# A helical minibinder against a Burkholderiales head decoration protein

The target, a head decoration protein from Burkholderiales: MAYDYAKTAATAQRLLTKFGAAGTLKSQTPGAYNPATGAAAITTFSQGCTAAVFDVEQKLVDGTNVLAGDKTAYVATVNVAAPVPGHILTWQAKDYRVITVKTLAPAGMAVLYELLMRP

The starting binder, 65 residues long: SPGMSRSERRRLRRFARRMEEISEDLDRSAVRAARRAGDPALVEELRRIAELEAEAFRELLRAAQ

Folding the sequences together gives this model.
Amino acid sequence: MAYDYAKTAATAQRLLTKFGAAGTLKSQTPGAYNPATGAAAITTFSQGCTAAVFDVEQKLVDGTNVLAGDKTAYVATVNVAAPVPGHILTWQAKDYRVITVKTLAPAGMAVLYELLMRP
Amino acid sequence: SPGMSRSERRRLRRFARRMEEISEDLDRSAVRAARRAGDPALVEELRRIAELEAEAFRELLRAAQ
């Protein structure tokens, strides 16, 4: 008998909607090379999301993988495709580059995305 | 809860506590403002809303057990 992790995801989304803020996850994909312009067109895909952003815990700063100034974000998963490293989160008029993504997904049901990000 | 790893349980508990901390700070500020305005009916309504919000944190903590 499976636990209802879809309800857990909805609860996380409800909390983030109330206590976090709207943001935008962006990805950029180069298209085919255009010899007439000498460049590849850049396609930007955007999706709305809801996130809360915090300073990284100081004890986790190691100067290589986690730097001073890094941020963590919790991102709601319902109807949001998982971000990947290299995506950009725009939140509260600031851009953050996603460094790592940990998906909390008990029994394969994504409940929460946890991002390490760099301004 | 079954299907959740020990690491995932810890991470979900941390998330729930962070949301709870934000909520409690906001609720206290709102209640103080309502009291300064002399509005005891609003104070009671804000406290009732805060109790309903707290159930969401408890739901996440229960899922993480």

## The site

The target offered a hydrophobic surface formed by helical residues Ala12, Leu15, Leu16 and Phe19 and strand residues Phe54, Tyr74, Leu104 and Leu112. Charged side chains bordered it, including Lys7, Arg14, Lys18, Glu57, Lys102 and Glu114. The binder laid its first helix across this surface, its second along the target's N-terminal helix, and its N-terminal loop beside target Tyr3, Tyr5 and Ala107.

All structures were computed models, and all binding outcomes were predictions drawn from them, not measurements. Each variant was compared with the parent sequence, meaning the best design up to that point. Changes always refer to the binder.

## Around target Leu15 and Phe19

The first variant combined p.Ser23Ala, p.Ile49Arg and p.Phe57Val. Ser23, in the first helix, had rested on target Phe19; in the second helix, Ile49 had grazed target Lys18 and Phe57 had covered target Leu15 and Phe19. Incorporating these changes was predicted to boost affinity, and the variant became the parent sequence. Ala23 kept the Phe19 contact, Arg49 remained peripheral, and Val57 only brushed Leu15. Alanine favors helices and suits an aromatic neighbor, but the contacts alone did not explain the gain.

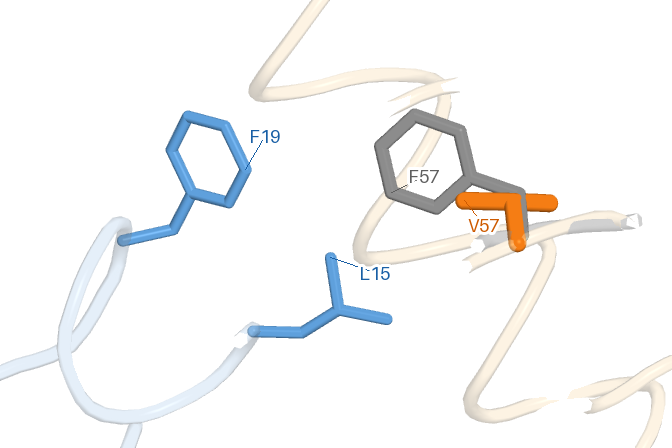
The p.Phe57Val change beside target Leu15 and Phe19, with the old side chain gray, the new one orange and target residues blue. Throughout, dashed lines are the polar contacts of just the one model drawn; only those that persist from model to model count as bonds in the text.

Next came p.Asp27Asn, at a position without lasting target contact, and p.Ala56Asp, where alanine had touched target Leu15. Modelled affinity appeared higher than that of the parent sequence, and both changes were carried forward. Asn27 stayed off the interface, while Asp56 kept Leu15, reached target Thr11 and formed a salt bridge with target Arg14. The pairing was chemically apt, but it could not be credited separately or assumed necessary.

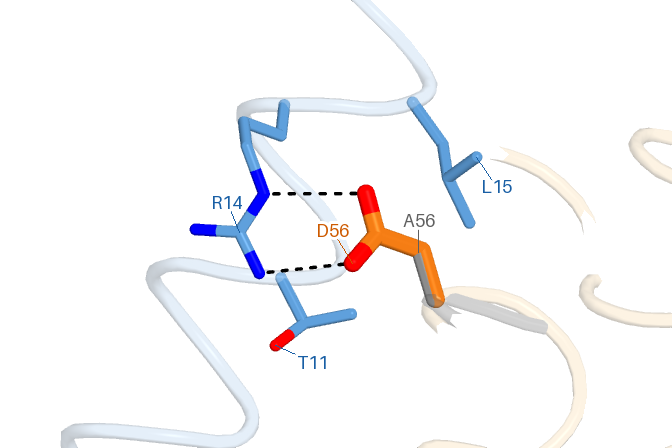
The p.Ala56Asp change with target Thr11, Arg14 and Leu15.

## The target's strands and the binder's ends

The changes p.Ser1Phe and p.Arg11Phe replaced a serine lying against target Tyr3 and Tyr5 and an arginine that touched target Lys102 and paired with Glu114. The prediction flagged affinity as down. Phe11 spread over target Tyr74, Lys102, Leu104, Leu112 and Glu114, and binder Arg14 took over the salt bridge. However, Phe1 only grazed target Met1, and binder Pro2, Gly3 and Glu8 lost hydrogen bonds. The added packing may not have repaid the loosened N-terminus.

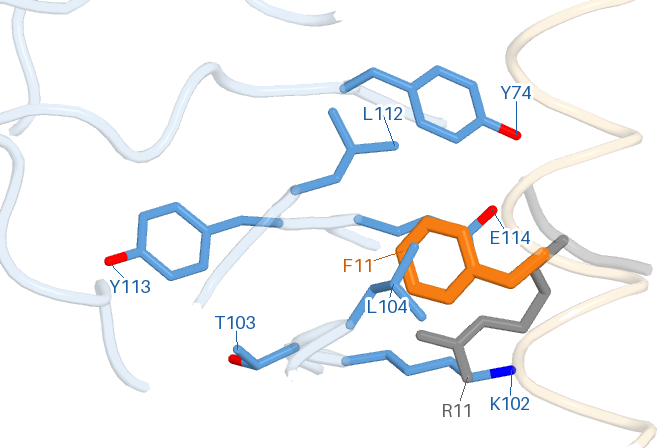
The p.Arg11Phe change among target residues including Tyr74, Lys102, Leu104 and Glu114.

Another variant carried p.Met4Gln, p.Arg18Glu and p.Ala63Leu. Met4 had contacted target Tyr5 and Pro106, Arg18 had lain across target Phe54 and Tyr74, and Ala63 had met target Tyr3. When binding was modelled, the result was a large loss. Gln4 kept only Pro106, Glu18 scarcely reached the aromatic pair, and Leu63 added target Thr8. Arginine stacks well on aromatic rings, whereas glutamate is shorter and would put negative charge near target Asp55 and Glu57. That was a plausible cause, though not an isolated one.

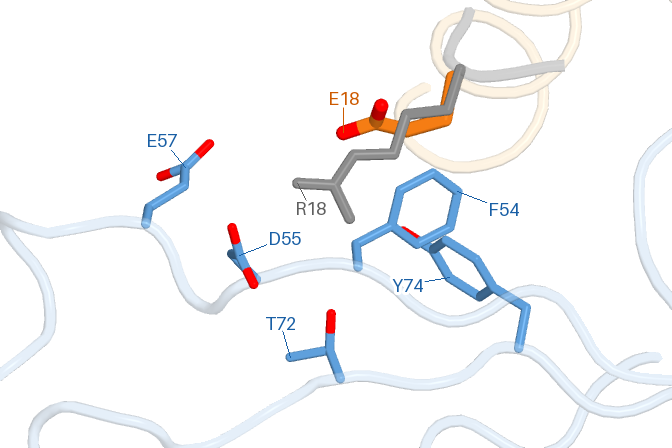
The p.Arg18Glu change with target Phe54, Asp55, Glu57, Thr72 and Tyr74.

The changes p.Leu12Phe, p.Leu60Phe and p.Arg62Ser altered residues that had touched, respectively, target Leu104, target Thr11 and Leu15, and, faintly, target Tyr3. The computed call was weaker binding. Both new rings reached target Thr8 and Val111, with Phe60 leaving its former partners, and Ser62 hydrogen-bonded to Tyr3. The binder's loop lost its backbone bonds to target Tyr5 and Ala107, suggesting that the extra bulk had displaced it.

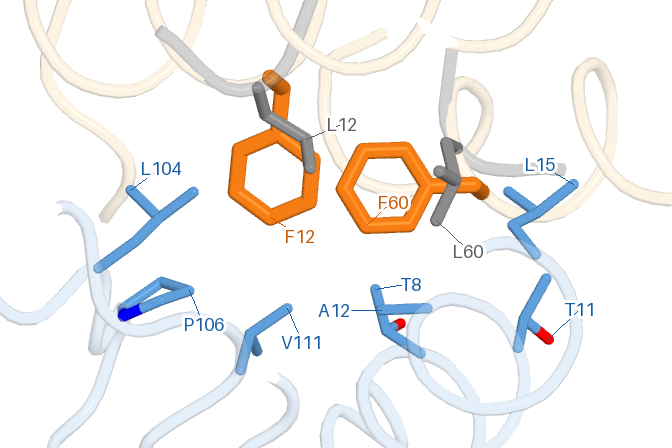
The p.Leu60Phe and p.Leu12Phe changes among target residues including Thr8, Leu15, Leu104 and Val111.

In the variant with p.Pro40Glu and p.Ala63Val, the old proline had made no persistent target contact and the alanine had touched target Tyr3. Incorporating the pair was predicted to leave affinity essentially unaltered, so the parent sequence stayed. Glu40 remained away from the target, and Val63 leaned on Tyr5 instead. Exchanging one tyrosine for another at the edge apparently mattered little.

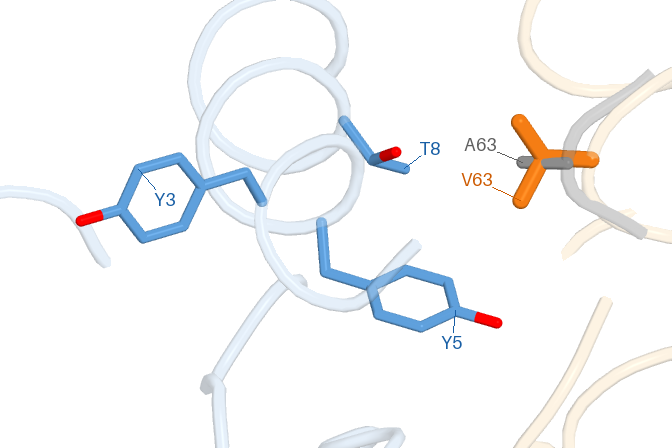
The p.Ala63Val change with target Tyr3, Tyr5 and Thr8.

## The hydrophobic center and its charged rim

The changes p.Ser1Val, p.Met19Lys and p.Glu59Ile were made together. Ser1 had touched target Tyr3 and Tyr5, Met19 had nestled among target Leu15, Phe19 and Phe54, and Glu59 had met target Thr11 and paired with Lys7. Predicted affinity was far lower than for the parent sequence. Val1 kept both tyrosines, but Ile59 could not form the salt bridge. Lys19 retained only Phe19, bonding to its backbone. Placing a charge among hydrophobic residues was probably costly, and the lost ion pair may have added to it.

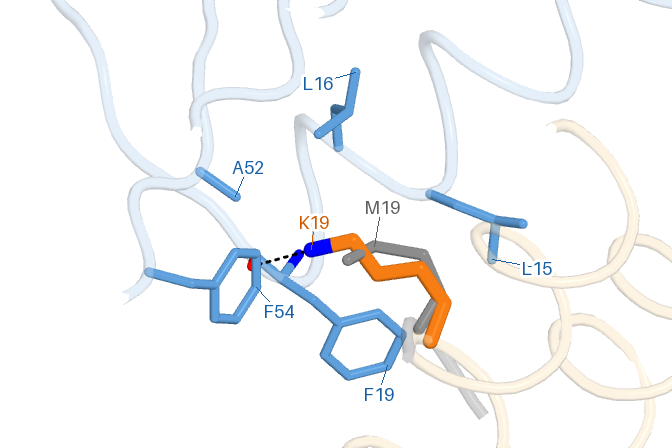
The p.Met19Lys change with target Leu15, Leu16, Phe19, Ala52 and Phe54.

With p.Glu8Lys and p.Glu53Asp, two glutamates were exchanged. Glu8 had touched target Leu104 and bonded to the backbone of Ala105, while Glu53 had lain against target Lys18 and Phe19. The model registered affinity as about flat, and neither change was kept. Lys8 held Leu104 without the hydrogen bond, and binder Gly3 lost its bond to target Ala107. Asp53 stayed on Phe19 and formed a salt bridge with Lys18. Either these effects cancelled or each was small.

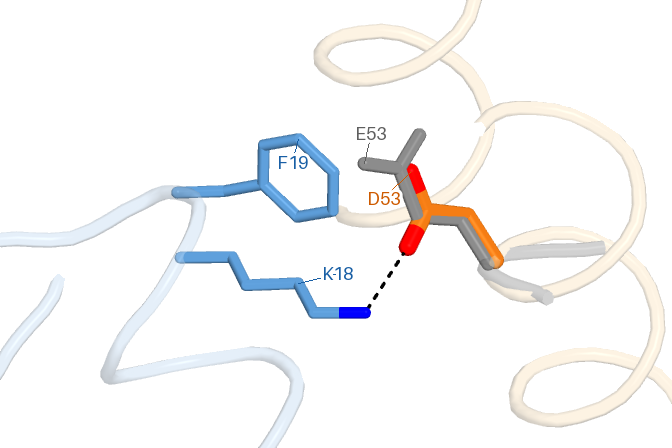
The p.Glu53Asp change with target Lys18 and Phe19.

The next variant introduced p.Pro2Lys, p.Phe15Tyr and p.Ala23Arg. Pro2 had made a backbone bond to target Tyr5, Phe15 had sat among target Ala12, Leu16, Tyr74 and Leu112, and Ala23 had touched target Phe19. Modelling of binding gave a loss relative to the parent sequence. Tyr15 kept its neighbors and bonded to the Ala12 backbone, and Arg23 still met Phe19. Lys2 only skimmed Tyr5, and the adjacent loop residues lost their contacts. The detached loop or a hydroxyl in a nonpolar pocket could have been responsible.

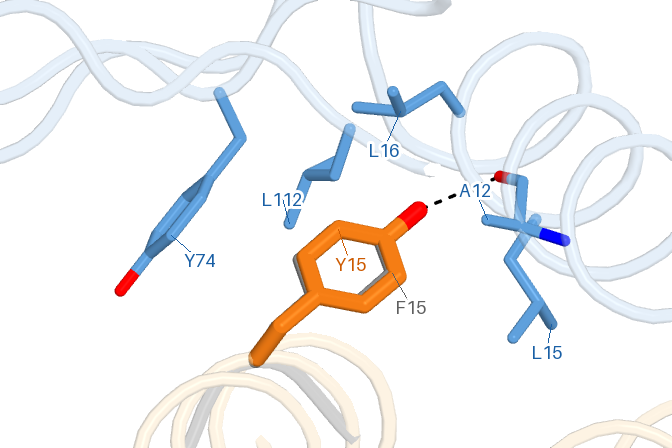
The p.Phe15Tyr change with target Ala12, Leu15, Leu16, Tyr74 and Leu112.

The pair p.Glu8Asp and p.Leu60Ala shortened the glutamate beside target Leu104 and Ala105 and the leucine on target Thr11 and Leu15. Here the prediction was that binding fell. Asp8 exchanged the Ala105 bond for a salt bridge with target Lys102. Ala60 hardly reached its partners, while binder Leu12 slipped off Leu104 and Val57 off Leu15. The new ion pair apparently did not offset the thinner hydrophobic packing.

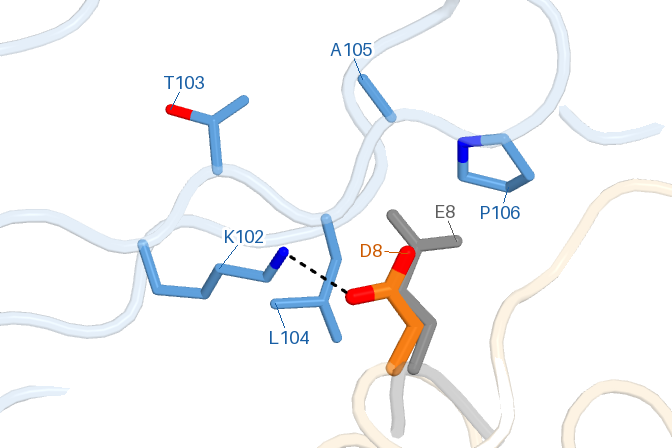
The p.Glu8Asp change beside target Lys102 through Pro106.

## Along the target's N-terminal helix

The change p.Ser1Gly removed the side chain next to target Tyr3 and Tyr5, while p.Asp56Ala removed the aspartate that touched target Thr11 and Leu15 and paired with Arg14. Incorporating both was expected to leave affinity about the same, and the parent sequence was retained. Gly1 made a backbone bond to Tyr5, binder Pro2 picked up Tyr3, and Ala56 kept only Leu15. The salt bridge thus seemed dispensable, unless the new loop contacts had compensated for it.

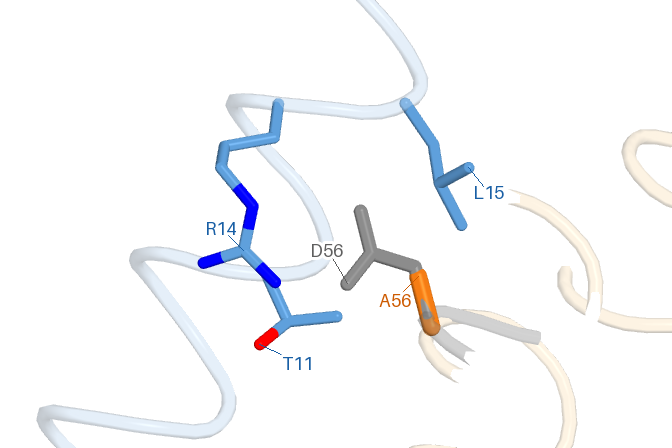
The p.Asp56Ala change with target Thr11, Arg14 and Leu15.

Larger side chains came with p.Gly3Leu, p.Glu53Trp and p.Leu60Trp. Gly3 had bonded backbone to backbone with target Ala107, Glu53 had touched target Lys18 and Phe19, and Leu60 had touched target Thr11 and Leu15. Computed affinity came out lower. Trp53 kept the same partners, and Trp60 reached across to target Leu104, Val111 and Leu112. Leu3 lost the Ala107 bond, and binder Pro2, Glu8 and Leu12 also lost contacts. As with phenylalanine, a ring at position 60 may have crowded its neighbors.

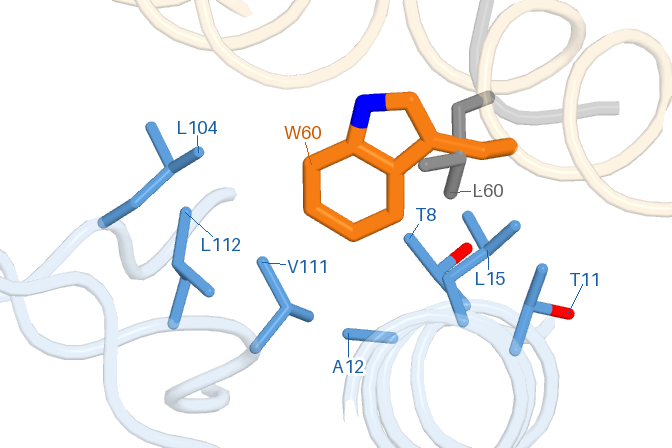
The p.Leu60Trp change among target residues including Thr11, Leu15, Leu104 and Leu112.

A further variant combined p.Glu8Arg, p.Ala23Thr and p.Glu53Asp. The old residues had contacted, in order, target Leu104 and Ala105, Phe19, and Lys18 with Phe19. Predicted affinity was flagged as sharply down. Arg8 kept Leu104 but not the Ala105 bond, Thr23 stayed on Phe19, and Asp53 again paired with Lys18. Binder Ser1, Gly3 and Leu12 lost contacts. Since Asp53 had been tolerated alongside Lys8, suspicion fell on the bulkier arginine or on threonine, whose branching suits helices poorly. The contacts did not account for the size of the drop.

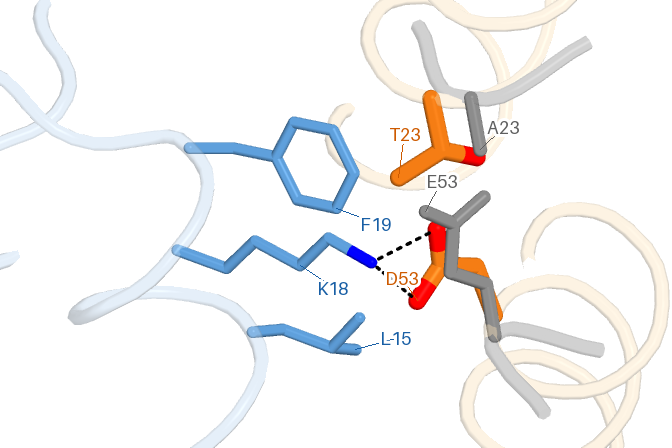
The p.Glu53Asp and p.Ala23Thr changes with target Leu15, Lys18 and Phe19.

The changes p.Val31Ile and p.Pro40Glu, both away from the interface, accompanied p.Glu53Ser, beside target Lys18 and Phe19. Modelled binding showed rough parity with the parent sequence, which was kept. Ile31 and Glu40 made no lasting target contact, while Ser53 hydrogen-bonded to Lys18 and still touched Phe19. Position 53 evidently could do without a negative charge.

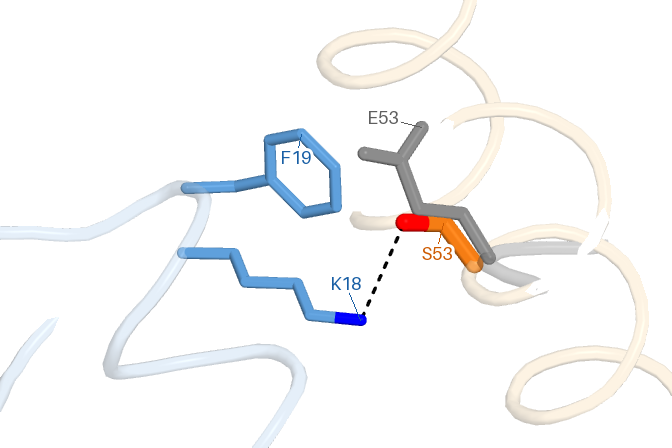
The p.Glu53Ser change with target Lys18 and Phe19.

## Near target Lys7 and Glu114

In another variant, p.Glu8Arg replaced the glutamate at target Leu104 and Ala105, and p.Glu59Tyr replaced the one that touched target Thr11 and paired with Lys7. The predicted call was reduced binding. Arg8 again held only Leu104. Tyr59 lay along target Lys7, Thr8 and Thr11 and bonded to the Asp4 backbone, but the salt bridge was gone, and binder Pro2 and Met4 released target Tyr5. Either change could have been responsible, as losses had also accompanied Arg8 and an uncharged residue 59 before.

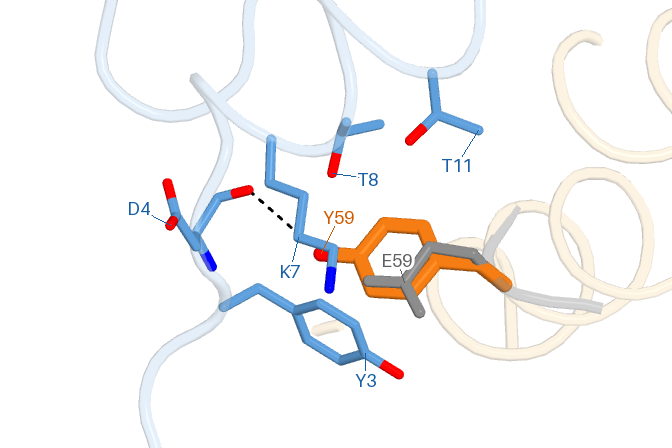
The p.Glu59Tyr change with target Tyr3, Asp4, Lys7, Thr8 and Thr11.

The changes p.Gly3Lys, p.Arg11Tyr and p.Asp56Asn affected the backbone bond to target Ala107 and the salt bridges to target Glu114 and Arg14, respectively. Incorporating them was predicted to reduce affinity greatly. Tyr11 bonded to the backbone of target Lys102, Leu112 and Glu114, and Asn56 kept a hydrogen bond to target Arg14. Lys3 only brushed target Tyr5, and binder Ser1 and Pro2 lost their tyrosine contacts. Because the charge at 56 had seemed dispensable, the disturbed loop and the lost Glu114 pairing were likelier causes.

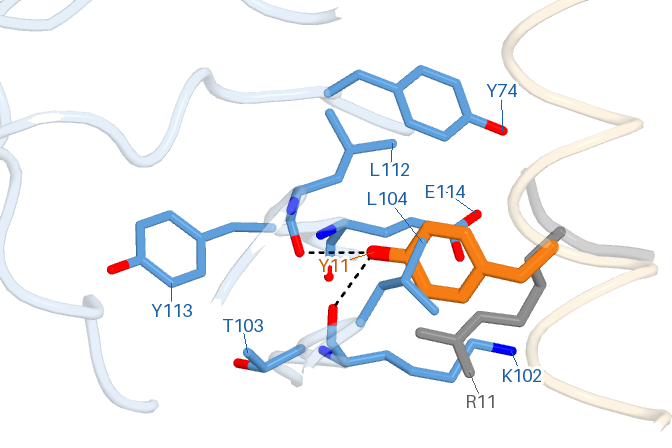
The p.Arg11Tyr change among target residues including Tyr74, Lys102, Leu112 and Glu114.

## What the target favors

The best design overall was the second variant, carrying p.Ser23Ala, p.Asp27Asn, p.Ile49Arg, p.Ala56Asp and p.Phe57Val. It was predicted to bind better than the starting binder, and its interface was modelled with confidence.

Its sequence: SPGMSRSERRRLRRFARRMEEIAEDLNRSAVRAARRAGDPALVEELRRRAELEAEDVRELLRAAQ

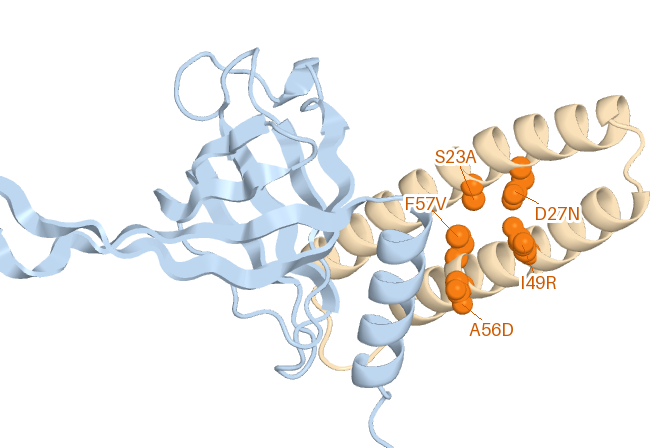
The final complex, with the target pale blue, the binder pale orange and side chains differing from the start as orange spheres.

Because changes came in groups, the lessons for single positions remained inferences. The predictions favored a nonpolar binder center: Phe15 in the pocket by target Leu16 and Tyr74, Met19 among target Leu15, Phe19 and Phe54, and mid-sized leucines at 12 and 60. Binder Ile22 and Leu26, never varied, covered target Phe19, with Ala23 and Val57 as compact neighbors.

At the rim, they favored binder Arg11 opposite target Glu114, Arg18 over target Phe54 and Tyr74, and Glu59 opposite target Lys7, along with a Pro2–Gly3 loop whose backbone could reach target Tyr5 and Ala107. There was latitude for small polar residues at binder position 53, aspartate or alanine at 56, and alanine or valine at 63.

The predictions disfavored variants with charge at binder position 19, acid at 18, arginine at 8, aromatic rings at 11 or 60, alanine at 60, or large side chains at 3. Broader packing by one residue tended to accompany poorer predicted binding when the N-terminal loop lost its hold.